Interviewer: The target is a Clan AA aspartic protease from Cytophagia, possibly a single domain of it: MAQIYSFIRESDEDLIVISAQIGNSIVEMVLDTGASHTFIDFGILIKEGYRLSDSKGLVAVETANGVIYANKFEISGIAALGIKKQGFELTSYLFDDPQGEYRGVIGLDFLIDAEICINLKTNTLKRL

The starting binder is a nanobody: EVQLVESGGGLVQAGGSLRLSCVASGIILEYYSIAWYRQPPGNERDWVATILGSRINYADSVKGRFTVSRDNAKNTLYLQMNSLEPEDTATYYCWDNLNGIWGQGTLVTVSS

Here is the predicted structure of the unmutated complex.
């Protein structure tokens, strides 16, 4: 049975925002099919009990202003859009200023096995 | 384990009002993205409204007539339906928009 999720997008200038669960934290995240890696603000990982010493190493991340290096973490669980993954590897770095209303990005690595259809007219996402 | 239980459905005349409830267990509604959907007889389920935190989005077909509210102390989501029309006839479902879990549904019949 196809499942239909809704997302928050209040204007044509807004990103697709969904809720996700990282451990015990429910956070708002941007769904970004242009991102290869899932990212979470390190403040969320600290709240969930992770420390920099838990890093599995660095990964290069391409940005508009060049390459940065972010720490990789294996987290016990992440859920969004009815998808649950355990032992999931994501990237994180600490920034000193929240940029907006969301705390991370869901990238293609989370979505790799999903078939999805996005409807921007109804602000819904169907999982097939 | 997440469970969603809808109630408040019934028969109502066109132009009338009805209030549906969705009682949740296994999640705290205040923190979750929860939605109302409806399934008209012989049709697919249609999105009605979603609440996340303090933000609420409505389908165009129900804007101005339906209102979502939440009682955090009772862990209950409400759908206030006003100015009901026969095309609002459907089984109404509560939906956990994060975990992908449906309630059992409550039938609303709007007579002309």
């Amino acid at each position: 049975m196809a499942q239909i999720y809704s997302f928050i997008r209040e204007s044509d200038e807004d990103l697709i925002v969904i809720s996700a669960q990282i451990g015990n934290s429910i956070v708002e995240m941007v769904l970004d099919t242009g991102a290869s890696h899932t990212f979470i603000d390190f403040g969320i990982l600290i709240k969930e009990g992770y420390r920099l010493s838990d890093s599995k190493g660095l990964v290069a991340v391409e940005t508009a202003n060049g390459v940065i290096y972010a720490n990789k973490f294996e987290i016990s669980g992440i859920a969004a859009l009815g998808i649950k993954k355990q032992g999931f590897e994501l990237t994180s770095y600490l920034f000193d200023d929240p940029q907006g209303e969301y705390r991370g990005v869901i990238g293609l690595d989370f979505l790799i096995d999903a078939e999805i259809c996005i409807n921007l007219k109804t602000n819904t996402l169907k999982r097939l | 384990e997440v469970q969603l239980v809808e109630s408040g459905g019934g028969l109502v005349q066109a132009g009338g009002s009805l209030r549906l409830s969705c009682v949740a267990s296994g999640i705290i509604l205040e923190y979750y993205s929860i939605a109302w959907y409806r399934q008209p007889p012989g049709n697919e389920r249609d999105w009605v409204a979603t609440i996340l935190g303090s933000r609420i989005n409505y389908a165009d077909s129900v804007k101005g007539r339906f209102t979502v509210s939440r009682d955090n102390a009772k862990n209950t989501l409400y759908l206030q339906m006003n100015s009901l029309e026969p095309e609002d006839t459907a089984t109404y479902y509560c939906w956990d928009n994060l975990n992908g879990i449906w309630g059992q549904g409550t039938l609303v019949t709007v007579s002309s």

Where do they meet?

Designer: Along the target's N-terminal strand, around Gln3 to Ile8, and on a neighbouring patch that includes Ser19, Gln21, Ile26 and Ala79. Numbering runs sequentially along each chain, without an antibody scheme. Every structure and every mutation's effect here is computed, not measured.

Interviewer: The first mutant combines Ser33→Asn and Gly100→His. Ser33 in CDR1 grazes the target's Ser19, and the backbone of Gly100 in CDR3 hydrogen-bonds to the target's Gln3. Do these mutations leave binding intact?

Designer: No, predicted binding is severely impaired, and no reliable complex emerges. Histidine may crowd a spot suited to a flexible glycine, but either mutation could be responsible.

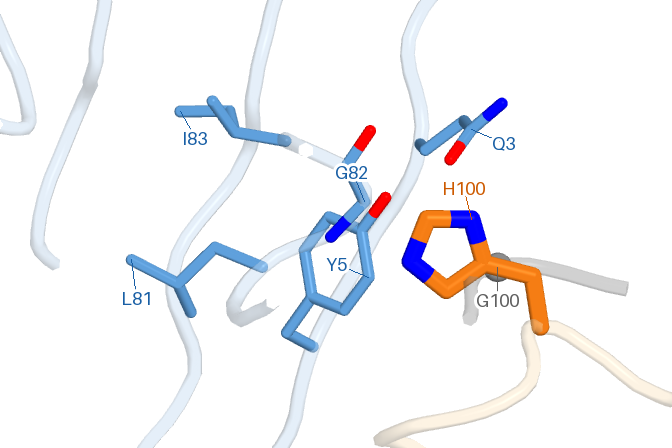
Gly100→His near the target's Gln3, Tyr5 and Gly82, with old side chains gray, new ones orange and target residues blue. Each close-up shows one of several predicted models, with close polar atoms joined by dashes; some don't hold up in repeat predictions, and the text doesn't count them.

Interviewer: Ala35 in CDR1 lightly brushes the target's Ser6. Is the Ala35→Leu mutant worse at binding than the starting design?

Designer: Yes, it is predicted to be much worse, with no settled binding position. There is probably too little room for leucine beside the target's strand.

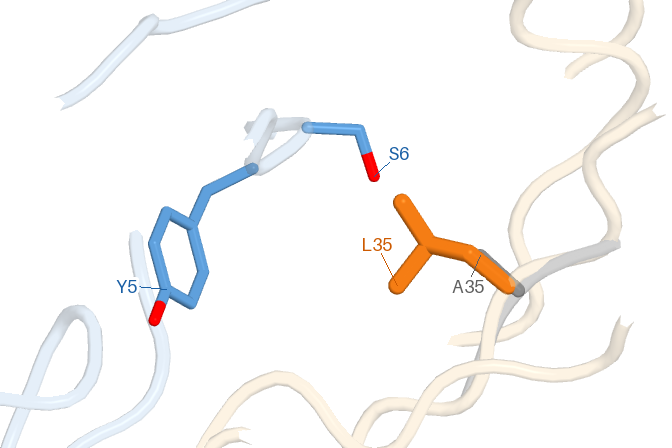
Ala35→Leu laid onto the earlier design's pose, beside the target's Tyr5 and Ser6.

Interviewer: What's the likely effect of Ser33→Ile with Asn97→Gln?

Designer: Ser33 has only that faint contact, whereas Asn97 in CDR3 lies against the target's Tyr5 and Ser6, hydrogen-bonding to both the backbone and side chain of Ser6. The pair likely brings a large loss, and the binder cannot be placed with confidence. A longer amide could misalign those bonds, though isoleucine may also interfere.

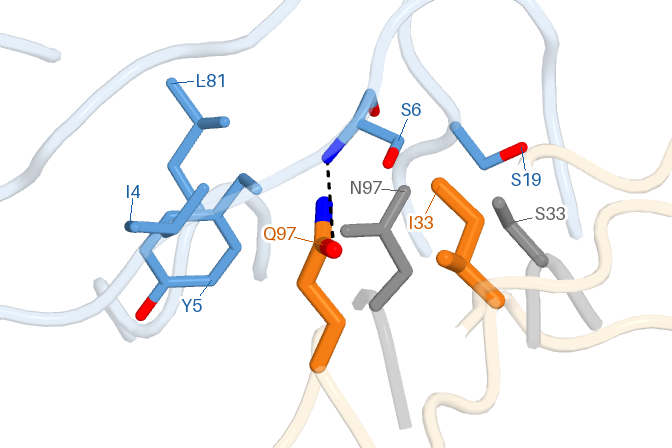
Asn97→Gln and Ser33→Ile with the target's Tyr5, Ser6 and Ser19.

Interviewer: Do Leu52→Trp and Trp95→Tyr together preserve binding?

Designer: Leu52 in CDR2 rests on the target's Ile8 and Glu28. Trp95 in CDR3 covers the target's Gln3, Ile4 and Tyr5 and hydrogen-bonds to the Ile4 backbone. Changing both is predicted to damage binding badly, leaving no dependable arrangement. Tryptophan may be too bulky at 52, or tyrosine a poor substitute for the indole at 95.

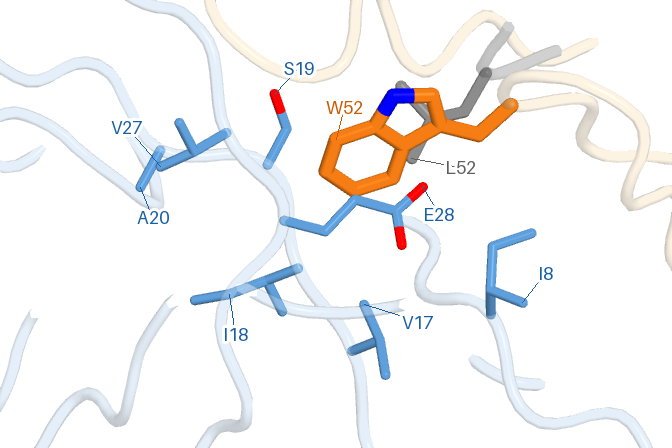
Leu52→Trp among the target's Ile8, Val17, Ser19 and Glu28.

Interviewer: Is a mutant with Asn97→Ala and Leu98→Tyr a worse binder?

Designer: Asn97 holds the target's Ser6. Leu98, also in CDR3, nestles among the target's Ser19, Ala20, Gln21, Ile26 and Ala79, with a backbone bond to Gly82. The mutant is predicted to be far worse, and its placement is uncertain. Alanine gives up the side-chain hydrogen bonds and tyrosine may overfill the patch; their effects can't be separated.

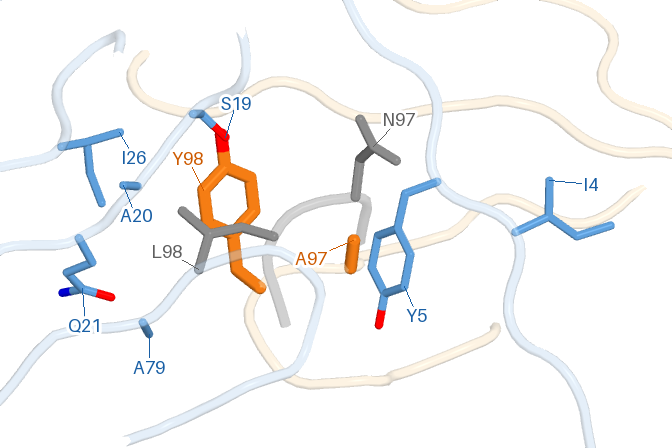
Leu98→Tyr and Asn97→Ala laid onto the earlier design's pose, near the target's Tyr5, Ser19, Ile26 and Ala79.

Interviewer: Asn97→Asp keeps the shape of the residue bonded to the target's Ser6. What's the likely effect?

Designer: Likely a large loss, with no convincing complex. Aspartate cannot donate a hydrogen bond as the amide does, and its charge is probably costly to bury against the strand.

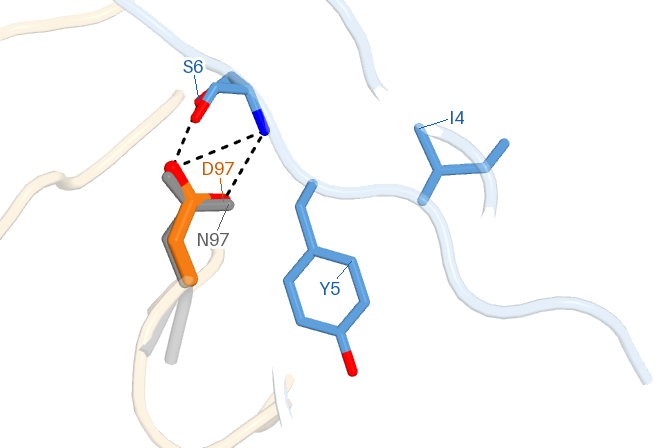
Asn97→Asp beside the target's Ile4, Tyr5 and Ser6.

Interviewer: Does Asn97→Gln alone, at that same Ser6 contact, leave binding intact?

Designer: No, predicted binding drops sharply, and again the binder finds no reliable position. Glutamine keeps the amide but adds a carbon. Taken with aspartate, this suggests the site needs both asparagine's chemistry and its length.

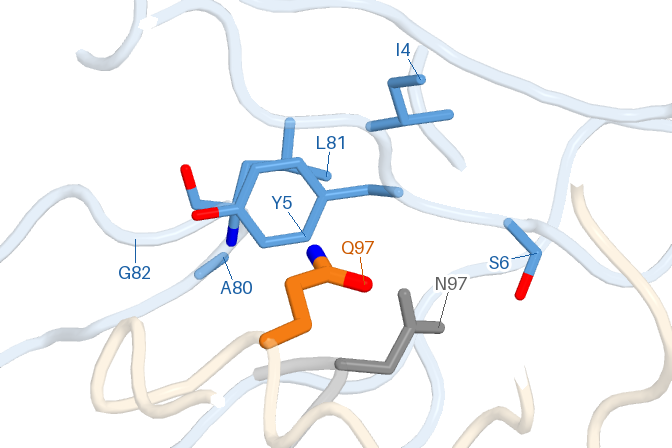
Asn97→Gln laid onto the earlier design's pose, near the target's Tyr5, Ser6 and Leu81.

Interviewer: Tyr32 in CDR1 leans on the target's Ile26. Is the Tyr32→Val mutant worse?

Designer: Yes, it is predicted to be worse. Valine still reaches Ile26, but the binder's Trp95 loses its packing on the target's Ile4, and Leu98 its packing on Ser19. New hydrogen bonds to the target's Ser19 and Asn123 don't compensate. The ring may help seat the surrounding loops.

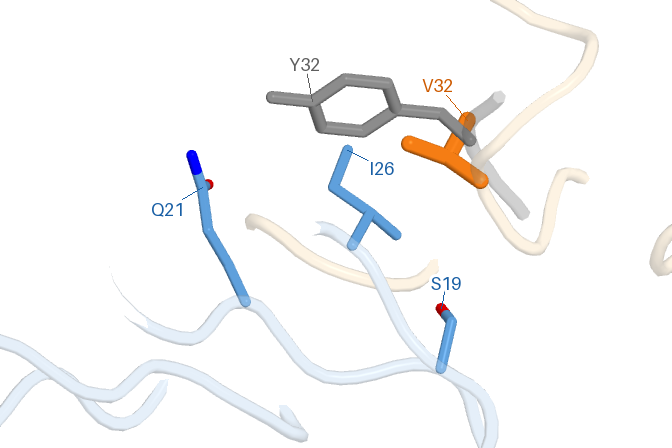
Tyr32→Val near the target's Ser19, Gln21 and Ile26.

Interviewer: Asn57 in CDR2 only skims the target's Phe7, Ile8, Arg9 and Asn123. What's the likely effect of Asn57→Gln?

Designer: Likely a gain in binding. Glutamine hydrogen-bonds to the backbone of Phe7 and Arg9 and lies against Ile8, so the extra carbon seems to bring the amide within reach. This becomes the best design so far, and Gln57 carries forward.

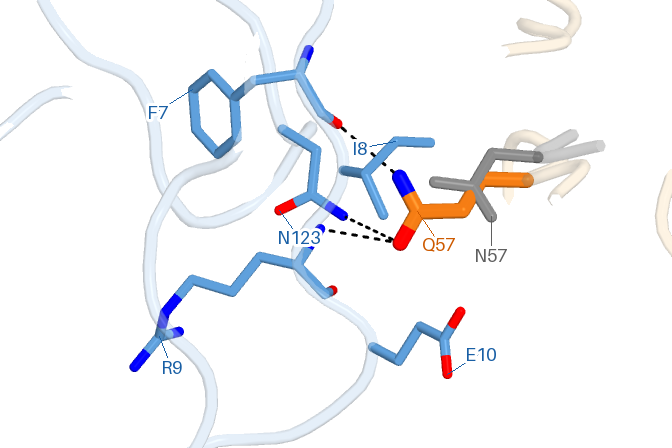
Asn57→Gln alongside the target's Phe7, Ile8 and Arg9.

Interviewer: Asn99 in CDR3 makes glancing contact with the target's Tyr5, Gly82 and Lys84. Does Asn99→Gln preserve binding?

Designer: Yes, and it is predicted to improve it, so Gln99 is kept. It brushes the same residues just as lightly, so the contacts don't explain the gain.

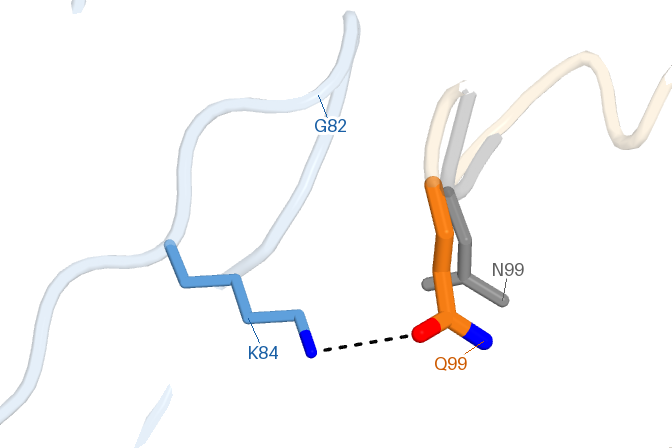
Asn99→Gln near the target's Gly82 and Lys84.

Interviewer: Is the mutant with Leu52→Tyr and Leu98→Ile worse than the best design so far?

Designer: At this point Leu52 touches the target's Ile8, Val17, Ile18, Ser19 and Glu28. Leu98 sits on the target's Ser19, Ala20, Gln21 and Ala79, with backbone bonds to Leu81 and Gly82. The mutant is predicted to be better, and both mutations carry forward.

Tyr52 lies along the target's Ser6 to Ile8, hydrogen-bonding to the Ser6 side chain and the backbone of Ser6 and Phe7. Ile98 keeps the backbone bonds and trades Gln21 for Ile26. Elsewhere, the binder's Tyr37 gains a bond to the Ser6 backbone, Gln57 loses its bond to Phe7, and Arg55 moves its salt bridge from the target's Glu28 to Glu10. Better strand bonding and better nonpolar packing are both plausible causes.

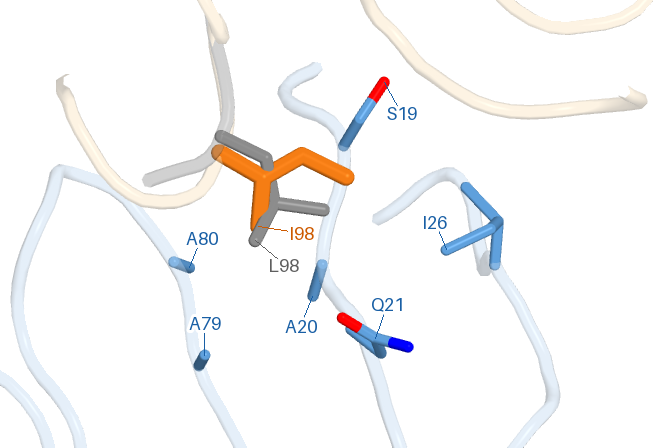
Leu98→Ile among the target's Ser19, Ala20, Gln21, Ile26 and Ala79.

Interviewer: Ala35 now has no consistent contact with the target. What's the likely effect of Ala35→Leu in this setting?

Designer: Likely a large loss. Leucine only grazes the target's Ser6, while the binder's Tyr37, Trp47 and Thr50 each lose an interaction with it, and Tyr52 picks up the target's Glu28. As before, the added bulk seems to disturb the fit around the strand.

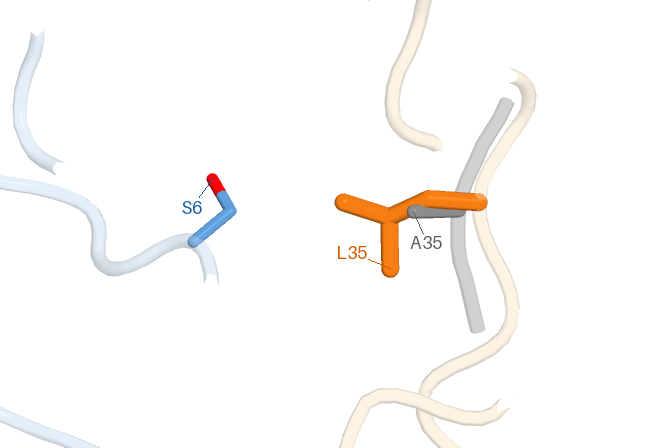
Ala35→Leu beside the target's Ser6.

Interviewer: Tyr32 rests on the target's Ile26, and Trp95 spans its Gln3 to Tyr5. Do Tyr32→Lys and Trp95→Ser leave binding intact?

Designer: No, the predicted impairment is severe. Lys32 hardly reaches Gln21 and Ile26, Ser95 makes no lasting contact, and the binder's Tyr52 lets go of Ser6. Removing two aromatic surfaces probably loosens the whole interface, though the blame can't be divided.

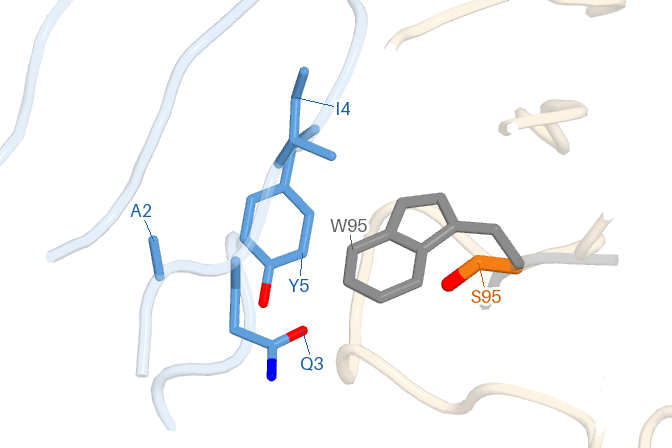
Trp95→Ser facing the target's Gln3, Ile4 and Tyr5.

Interviewer: Ile98 sits against the target's Ser19, Ala20, Ile26 and Ala79. Is the Ile98→Leu reversion worse than the best design so far?

Designer: Yes, it is predicted to be much worse. The backbone bonds survive, but leucine touches Gln21 in place of Ile26. This isolates position 98: with Tyr52 present, isoleucine matters, perhaps because its branching fits the patch better. The contact change is small for so large an effect.

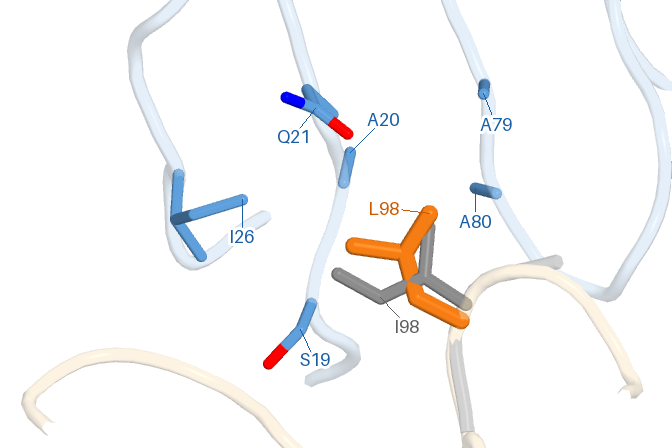
Ile98→Leu among the target's Ser19, Gln21, Ile26 and Ala79.

Interviewer: Tyr31 in CDR1 now just brushes the target's Ile26. What's the likely effect of Tyr31→Arg?

Designer: Likely no real change, and Tyr31 stays. Arginine is equally peripheral, which may explain the tolerance. The binder's Tyr37 loses its bond to Ser6 and Ile98 its contact with Ala20, apparently at little cost.

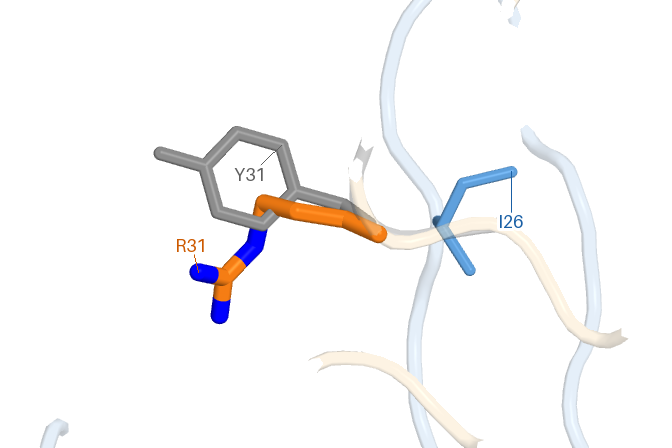
Tyr31→Arg near the target's Ile26.

Interviewer: Glu30 in CDR1 makes no regular contact, while Tyr32 lies on the target's Ile26. Do Glu30→Gly and Tyr32→Lys preserve binding?

Designer: No, a large loss is predicted. Lys32 keeps the Ile26 contact and hydrogen-bonds to the target's Gln21, while the binder's Tyr37 loses its Ser6 bond. These shifts don't account for the size of the loss. Glycine may loosen the loop, and lysine may replace the ring poorly.

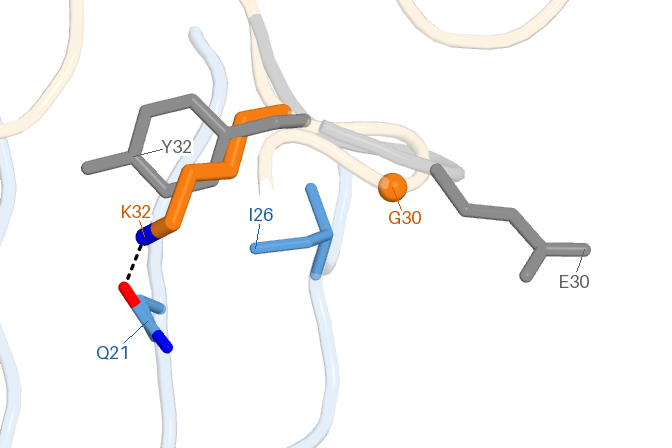
Tyr32→Lys and Glu30→Gly, with the target's Gln21 and Ile26.

Interviewer: Next, Tyr32→Lys at the Ile26 contact comes with Ile56→Glu, at a CDR2 position with no stable target contact. Is this mutant worse?

Designer: Yes, it is predicted to be worse, though less drastically. Lys32 again touches Ile26 and bonds to Gln21, and Glu56 engages nothing consistently. Lysine is never tested alone, but every mutant lacking Tyr32 falls behind, which suggests the ring is useful.

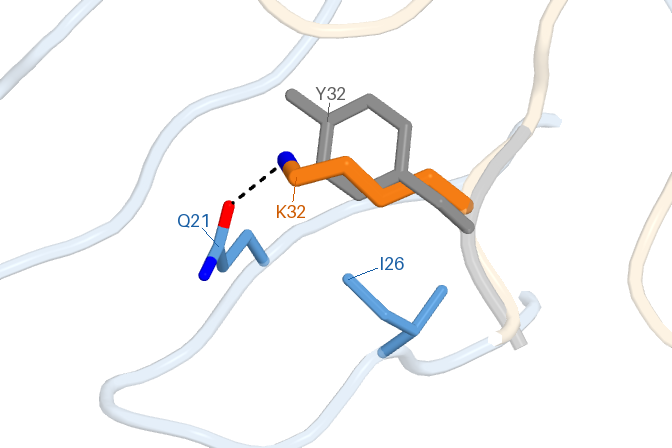
Tyr32→Lys beside the target's Gln21 and Ile26.

Interviewer: Trp95 covers the target's Gln3 to Tyr5 and bonds to the Ile4 backbone. What's the likely effect of Trp95→Leu?

Designer: Likely a large loss. Leucine only skims Ile4 and Tyr5 and has no side-chain hydrogen-bond donor. The binder's Trp102 also loses its hold on the target's Met1 and Ala2. Hydrophobicity alone seems insufficient: the position probably needs the indole's breadth and its NH.

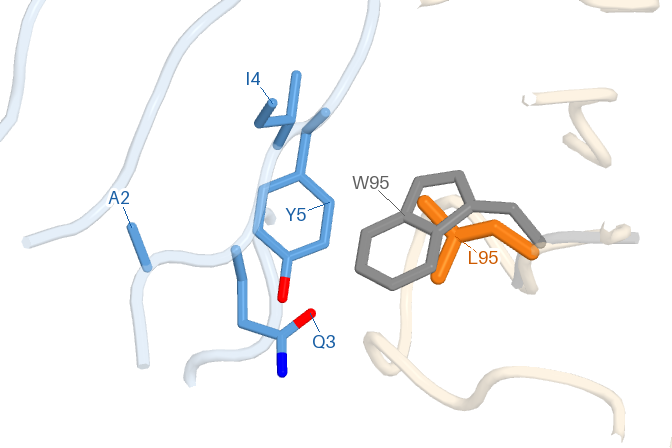
Trp95→Leu facing the target's Ala2, Gln3, Ile4 and Tyr5.

Interviewer: Which design comes out best overall?

Designer: The one carrying Leu52→Tyr, Asn57→Gln, Leu98→Ile and Asn99→Gln. It is predicted to bind far better than the start, with a confidently modelled interface. Its sequence is: EVQLVESGGGLVQAGGSLRLSCVASGIILEYYSIAWYRQPPGNERDWVATIYGSRIQYADSVKGRFTVSRDNAKNTLYLQMNSLEPEDTATYYCWDNIQGIWGQGTLVTVSS

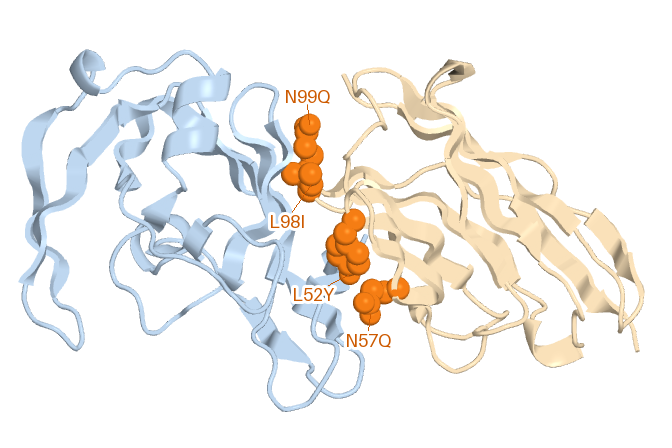
The whole final complex, with the target pale blue, the binder pale orange and side chains that differ from the start as orange spheres.

Interviewer: So what does this target want from a binder?

Designer: The predictions favor a close hold on its N-terminal strand, through hydrogen bonds and aromatic packing. The binder's Trp95 covers the target's Gln3 to Tyr5, and Asn97 offers a short, neutral amide to Ser6. Tyr37, Trp47, Thr50 and Tyr52 also gather around Ser6, while Arg45 and Trp102 meet Met1.

On the neighbouring patch, they favor isoleucine at 98, at least alongside Tyr52, and tyrosine at 32, both against the target's Ile26. At the edges, Arg55 pairs with the target's Glu10, and glutamine is preferred to asparagine at 57 and 99. In the final model Gln99 bonds to the target's Lys84, although Gln57 is no longer a main contact. Position 31 tolerates arginine.

They argue against bulk at 35, extra length or negative charge at 97, and giving up the aromatic rings at 32 and 95.